Designing a minibinder against a 1,4-alpha-glucan branching enzyme

The surface this binder covers is a patch of strands and loops where phenylalanines and leucines lie among charged side chains. It belongs to a 1,4-alpha-glucan branching enzyme from Pseudomonadota, and the sequence shown may be just one domain of that protein. All structures and binding effects described here come from computation, not from measurement.

Target sequence: MSSANSTKDHDKIKSWIEKHDGKPAIVKGTEDDGDGAGLLRVKFSNDDDLEEVEWQEFFSTFDESDLSFLYQDDKDSRFFKFVKGH

Starting binder, 92 residues: ESFLERIKRIMDKGYSPGGPDVSYAKAMIPMMDALIKEARLDSEAGREVRRVARKLRREFKRLLREEASDEEEMRAHNEFEREMNAIIRKYQ

Co-folded model of the target and the binder:
Amino acid sequence: MSSANSTKDHDKIKSWIEKHDGKPAIVKGTEDDGDGAGLLRVKFSNDDDLEEVEWQEFFSTFDESDLSFLYQDDKDSRFFKFVKGH
Amino acid sequence: ESFLERIKRIMDKGYSPGGPDVSYAKAMIPMMDALIKEARLDSEAGREVRRVARKLRREFKRLLREEASDEEEMRAHNEFEREMNAIIRKYQ
């Protein structure tokens, strides 16, 4: 069992998401909302309420919101969290 | 769409924890509820899915109430994934 890791490194985050067949996303219909922090998601299904966005937009929102990405180095685990700060 | 395909779809659709202001445990409870509802059939696979979903729903509610650490949430998630994948492999 791997320990959880925390990172702000865009390349690590992108690599993890893609390795688990995810896509960068936001909640549908919220692309114009002022505060984007609560809107970021990772999309694992085509049949959901999430809208895929470009990595540039995803990471812009991520950085502006002062988020970190909590994850595991385990191909079989899709556990992740967006966490404030740190 | 088969029962197991619907179960997988629920897991994929519901597995998108909210942003930083949403507890991971709180985000997982709706997935547990959806799994219990989908698994209402009187079948071995359905009973096993309900058992796991009820167990983990109880666990996530406890973690939410106790404001559990990220490590505790991670362990509960990994148990959920492990048990559900085992059911899927068994009946696939």
């Amino acid at each position: 069992m791997s320990s959880a890791n925390s990172t702000k490194d865009h390349d690590k985050i992108k690599s993890w998401i893609e390795k688990h067949d995810g896509k960068p996303a936001i909640v549908k219909g919220t692309e114009d909302d002022g505060d984007g922090a609560g809107l970021l998601r990772v999309k694992f299904s085509n049949d959901d309420d999430l809208e895929e966005v470009e990595w540039q937009e995803f990471f812009s929102t991520f950085d502006e919101s002062d988020l970190s990405f909590l994850y595991q180095d385990d191909k079989d685990s899709r556990f992740f969290k967006f966490v404030k700060g740190h | 769409e088969s029962f197991l395909e619907r179960i997988k779809r629920i897991m994929d659709k519901g597995y998108s924890p909210g942003g930083p202001d949403v507890s991971y445990a709180k985000a997982m409870i709706p997935m547990m509820d959806a799994l219990i509802k989908e698994a209402r059939l009187d079948s071995e696979a359905g009973r096993e899915v309900r058992r796991v979903a009820r167990k983990l729903r109880r666990e996530f509610k406890r973690l939410l109430r106790e404001e559990a650490s990220d490590e505790e949430e991670m362990r509960a998630h990994n148990e959920f994934e492990r048990e559900m994948n085992a059911i899927i492999r068994k009946y696939q």

The binder meets the target through helix 1, the following loop, helix 2 and helix 4. Each round makes one or more substitutions in the incumbent, the best design so far, and is judged against it.

Round 1. G to W at binder position 18 leaves predicted affinity about the same. The loop glycine only grazes target R41 and F82, while tryptophan rests against target F80. Binder P17 loses its own contact with F80, so the ring may simply replace one contact with another. The starting design stays.

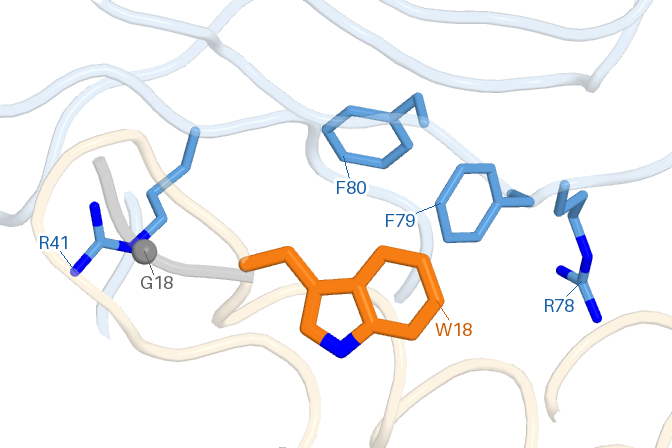
G to W at position 18 near target R41, R78, F79 and F80, with the old side chain gray, the new one orange and target residues blue. Throughout, dashed lines are the polar contacts of just the one model drawn; the description keeps to bonds found in a majority of the models.

Round 2. With Y to I at position 24, in helix 2, predicted affinity hardly moves. Both side chains lie against target F79 and K81, suggesting that an aliphatic group can do the ring's job here. Tyrosine is retained.

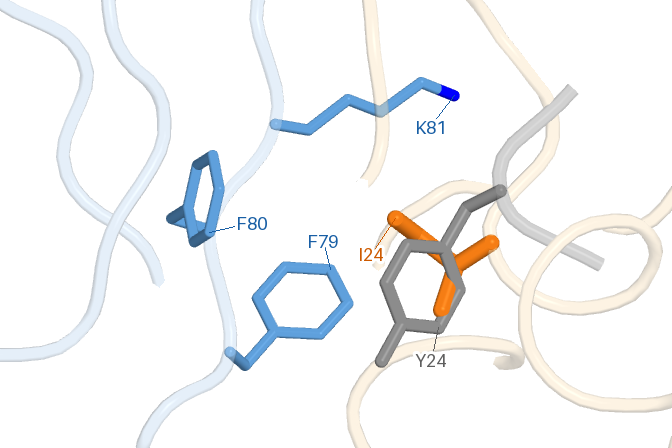
Y to I at position 24, beside target F79, F80 and K81.

Round 3. Together, K to R at position 13, P to D at 20 and E to D at 81 lower predicted affinity. Binder R13 keeps contact with target D47 but not D48, and D20 gives up proline's seat on target L67, F82, V83 and K84. The shorter acid at 81 loses both the salt bridge to target R78 and the hydrogen bond to its backbone. Any of these could contribute, and the set is dropped.

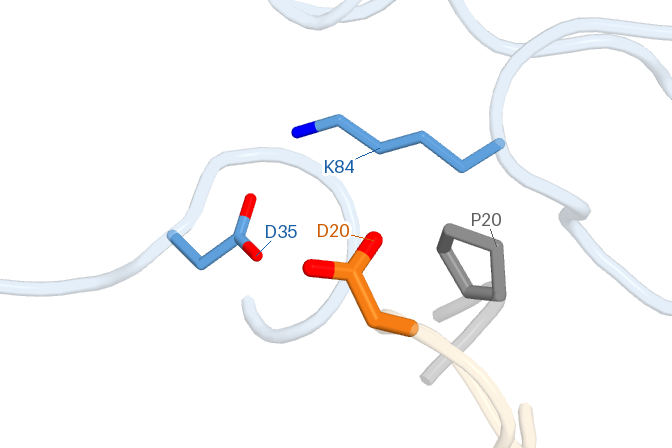
P to D at position 20 near target D35 and K84, with the old binder overlaid on the new pose.

Round 4. P to K at position 17 gives much higher predicted affinity. Proline, at the end of helix 1, lies against target F80; lysine instead forms a salt bridge with target D47 and a backbone hydrogen bond to target R41. Binder S16 also gains a hydrogen bond to the backbone of target F44. Removing proline frees a backbone NH and relaxes the local geometry, which may matter as much as the charge. This design becomes the incumbent.

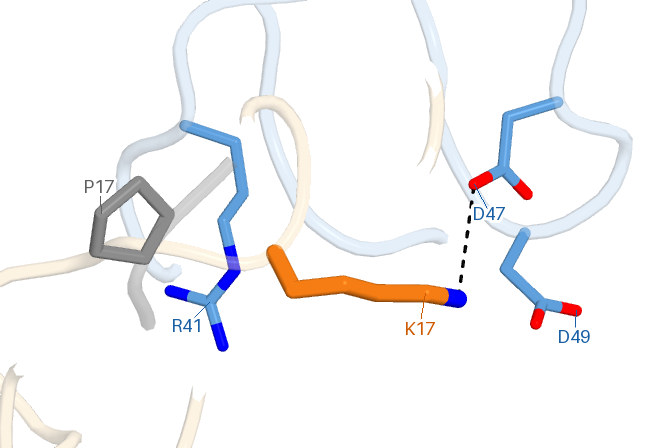
P to K at position 17 near target R41, D47 and D49, with the old binder overlaid on the new pose.

Round 5. Changing E to Q at position 81, in helix 4, makes no appreciable difference to predicted affinity. Glutamate touches target S77 and hydrogen bonds to the backbone of R78, whereas glutamine only brushes target D76 and R78. Those glutamate contacts seem dispensable in this design, but the incumbent stands.

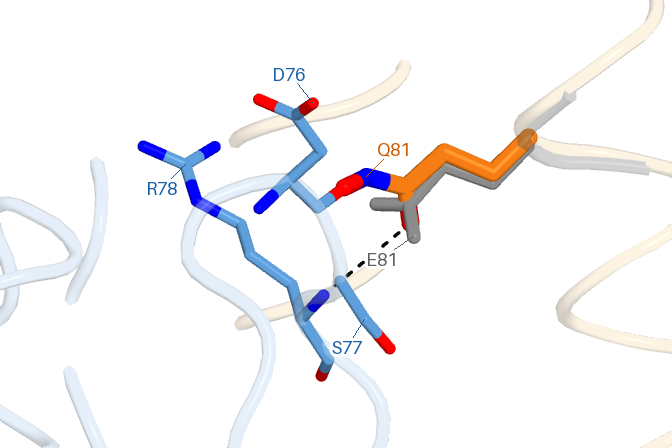
E to Q at position 81, beside target D76, S77 and R78.

Round 6. Predicted affinity is higher after G to I at position 18. Glycine's faint contacts give way to packing against target F80, and binder S16 gains a hydrogen bond to the backbone of target S45. Tryptophan reached F80 without benefit in round 1, albeit with P17 present, so a compact hydrophobic group may fit better. I18 joins K17 in the incumbent.

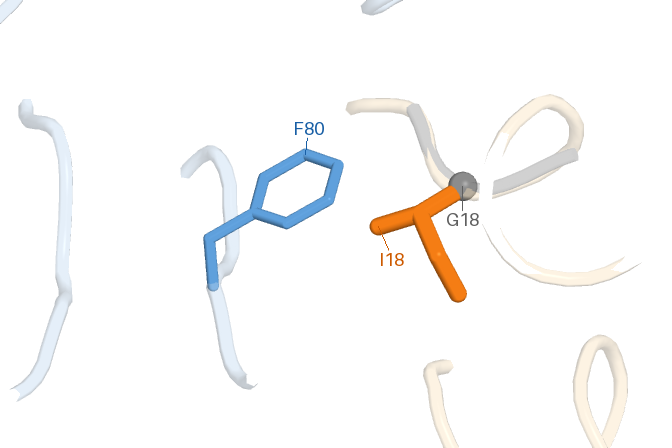
G to I at position 18, next to target F80.

Round 7. E to D at position 71 has no clear effect on predicted affinity. Neither acid makes lasting contact with the target from this spot in helix 4, which probably explains the indifference. Glutamate stays.

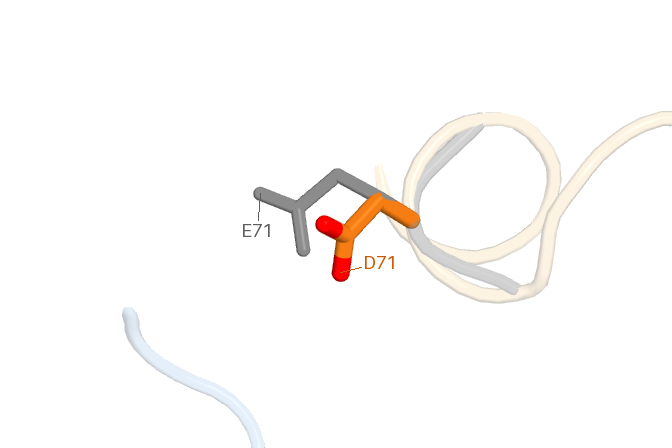
E to D at position 71, with no target residue close enough to draw.

Round 8. Combining P to Y at position 20, E to Q at 81 and N to D at 85 raises predicted affinity. Tyrosine keeps proline's contacts with target L67 and F82, and trades L40 for K84. Binder Q81 now hydrogen bonds to the backbones of target D76 and R78 and lies along S77 and R78. Binder N85 only skimmed target D76, and D85 has no stable partner. Glutamine alone changed little in round 5, and no single substitution can be credited here. All three are carried forward.

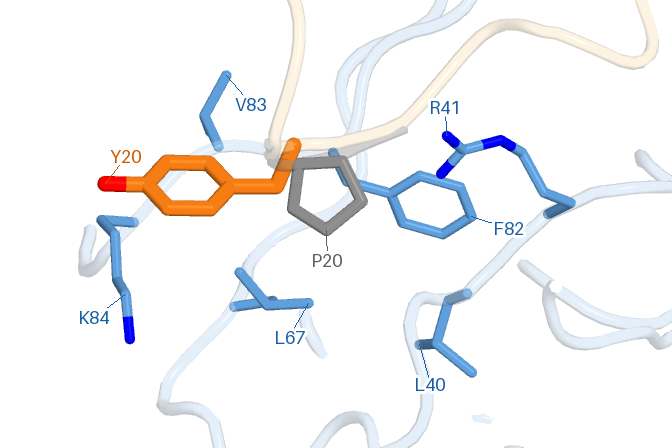
P to Y at position 20, among target L40, R41, L67, F82, V83 and K84.

Round 9. Predicted affinity is lower with D to I at position 12, in helix 1. Isoleucine still touches target F44 but cannot keep aspartate's salt bridge with target R78, and binder K17 loses its backbone hydrogen bond to target R41. The charge pair appears to be worth more than added hydrophobicity, and D12 remains.

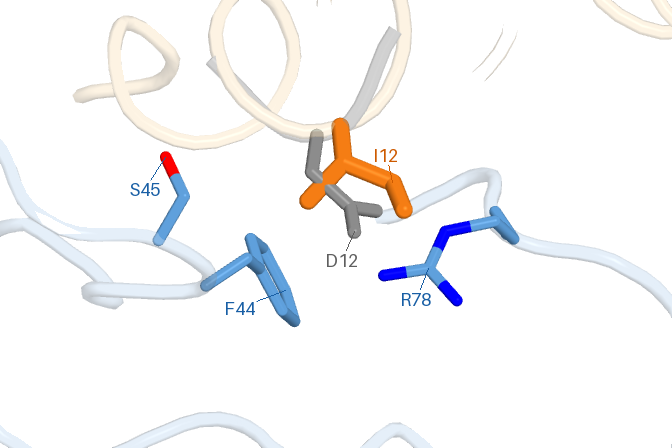
D to I at position 12, beside target F44, S45 and R78.

Round 10. Reversing the charge with E to R at position 73, in helix 4, lowers predicted affinity. Glutamate forms a salt bridge with target K81; arginine reaches target F79 but brings a positive charge close to that lysine. Repulsion is a likely cause, and the substitution is rejected.

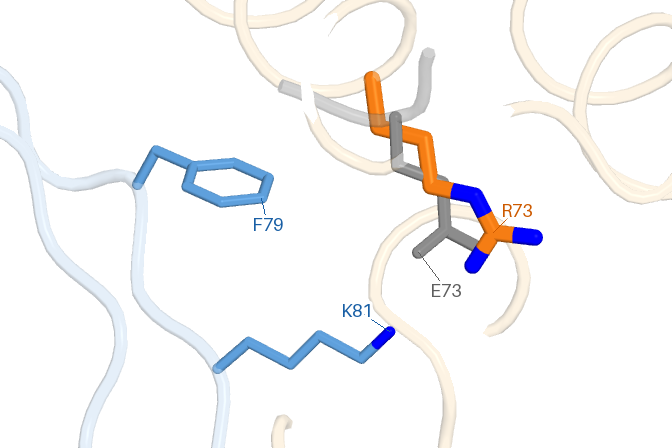
E to R at position 73, near target F79 and K81.

Round 11. Y to K at position 24 yields lower predicted affinity. Lysine touches target F79 and K81 just as tyrosine does, so those contacts alone do not explain the loss. Since isoleucine was tolerated, the likely problem is a positive charge in a hydrophobic spot beside target K81. The incumbent is unchanged.

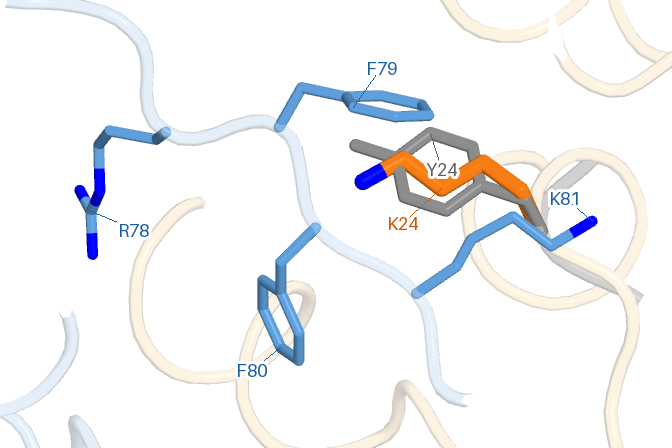
Y to K at position 24, beside target R78, F79, F80 and K81.

Round 12. After H to W at position 77, predicted affinity is much lower. Histidine, in helix 4, sits against target R78 and F79 and hydrogen bonds to the F79 backbone. Tryptophan keeps only the packing with F79, perhaps because its larger ring cannot align a donor with that backbone. Histidine is kept.

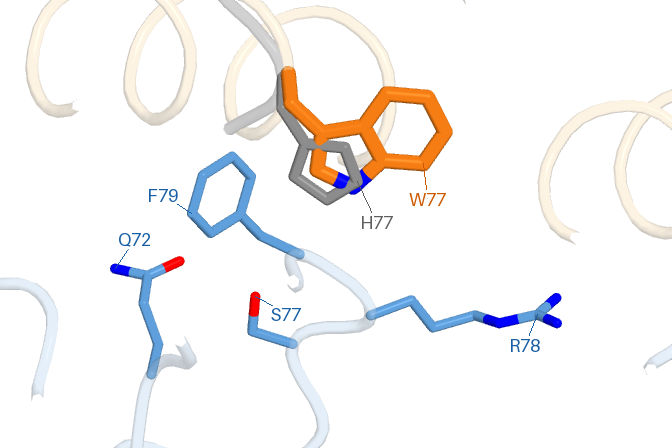
H to W at position 77, among target Q72, S77, R78 and F79.

Round 13. Y to F at position 20, D to F at 70 and M to K at 74 together make predicted affinity far lower. Binder F20 holds target L67 and F82 but exchanges K84 for A37. Binder F70 adds contact with target A4 and F79 while losing the salt bridge to K81. Binder K74 brings a charge into methionine's place against target A4, Q72 and F79. The helix 4 changes are plausible causes, though neither is isolated, and the set is discarded.

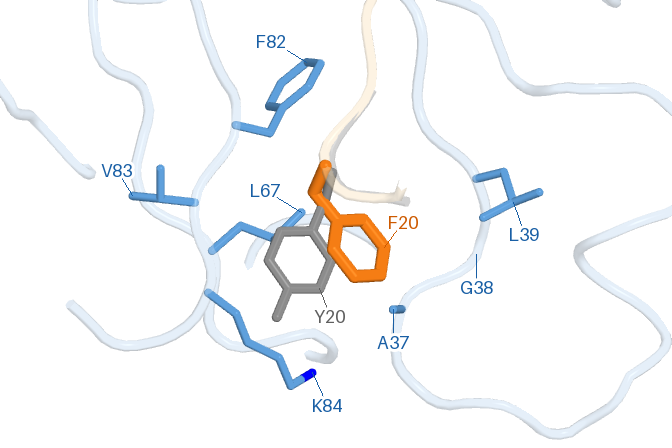
Y to F at position 20, with target A37, L67, F82 and K84 among the residues shown.

Round 14. Predicted affinity holds roughly steady with Y to F at position 15, Y to H at 20 and E to T at 73. Binder F15, in helix 1, preserves the contacts with target F44 and R78, while H20 keeps target L67 and F82 but loses K84. Binder T73 gives up the salt bridge with target K81. Unless the effects cancel, that bridge is expendable, which supports repulsion as the explanation for round 10. The incumbent stays.

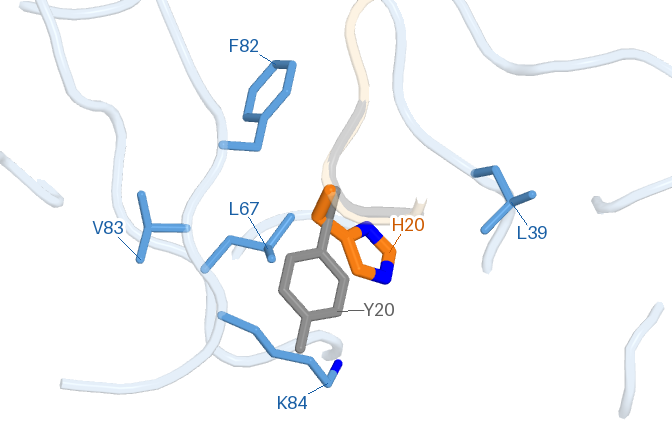
Y to H at position 20, near target L39, L67, F82, V83 and K84.

Round 15. G to I at position 19 results in lower predicted affinity. The loop glycine lightly touches target L40, R41 and F82, whereas isoleucine presses against R41. That arginine loses its hydrogen bond with the backbone of binder K17 and its salt bridge with binder D21, suggesting that the added bulk disrupts the neighbors. Glycine remains.

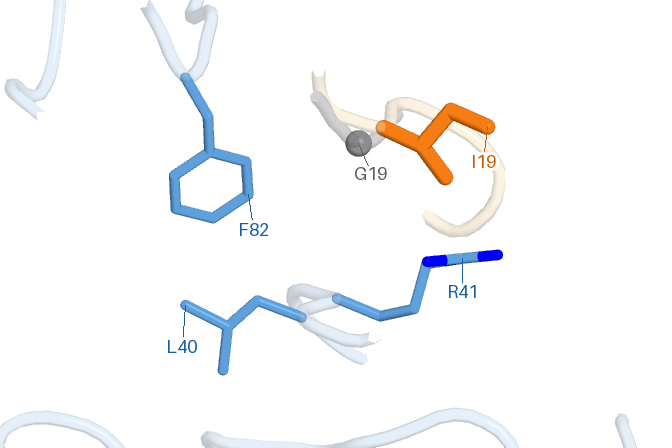
G to I at position 19, beside target L40, R41 and F82.

Round 16. With I to W at position 18, predicted affinity is much lower. Tryptophan touches target K81 as well as isoleucine's partner F80, but binder D21 loses contact with target L39, and binder Q81 no longer lies against target R78. Together with round 1, this suggests that the large ring fits less well despite its wider reach. Isoleucine is retained.

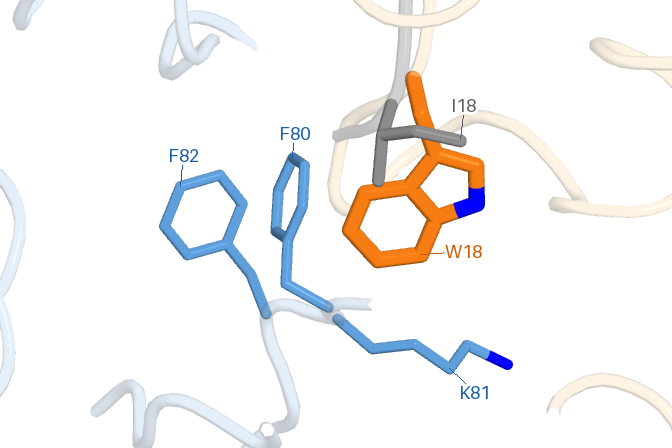
I to W at position 18, near target F80, K81 and F82.

Round 17. Y to D at position 20 leaves predicted affinity essentially unchanged. Aspartate loses tyrosine's contact with target K84 but still meets L67 and F82. The ring therefore seems unnecessary in this design, a further reason not to credit it alone for round 8. The incumbent stands.

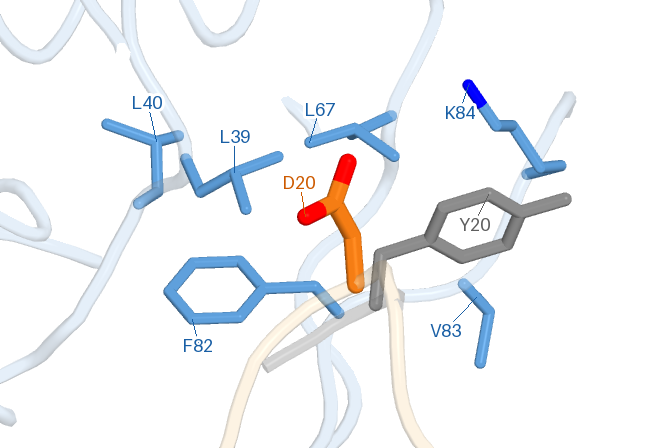
Y to D at position 20, with target L67, F82 and K84 among the residues shown.

The best design overall comes from round 8 and carries the substitutions to K17, I18, Y20, Q81 and D85. Its predicted affinity is much higher than the starting binder's, and its interface is modelled with confidence.

Final sequence: ESFLERIKRIMDKGYSKIGYDVSYAKAMIPMMDALIKEARLDSEAGREVRRVARKLRREFKRLLREEASDEEEMRAHNEFQREMDAIIRKYQ

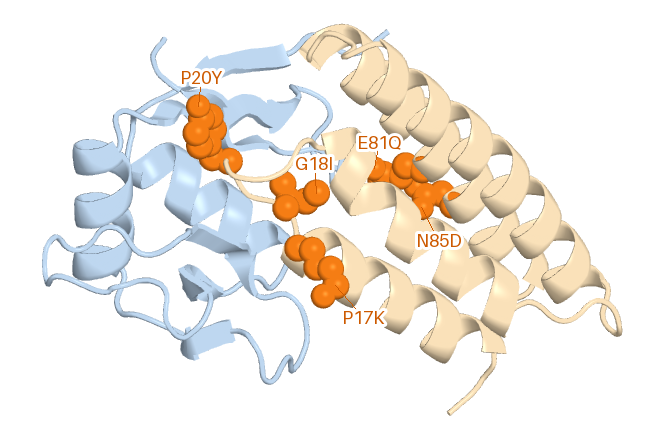
The final complex, with the target pale blue, the binder pale orange and side chains that differ from the start as orange spheres.

Against this target, the predictions favor a binder that covers the stretch from target R78 to F82 and stays hydrogen bonded to R41. At binder position 17 they favor lysine over proline; its backbone bond to R41 persists in the final design, although its salt bridge to D47 does not. They also favor a compact hydrophobic residue at 18 against target F80, glycine at 19, and a hydrophobic side chain at 24 against target F79 and K81. Binder D12 is best left paired with target R78, and H77 bonded to the backbone of target F79. Keeping binder D70 and M74 is prudent, though they were only changed together, while positions 20 and 71 appear tolerant. The predictions disfavor tryptophan at 18 or 77, bulk at 19, and positive charge at 24 or 73, close to target K81.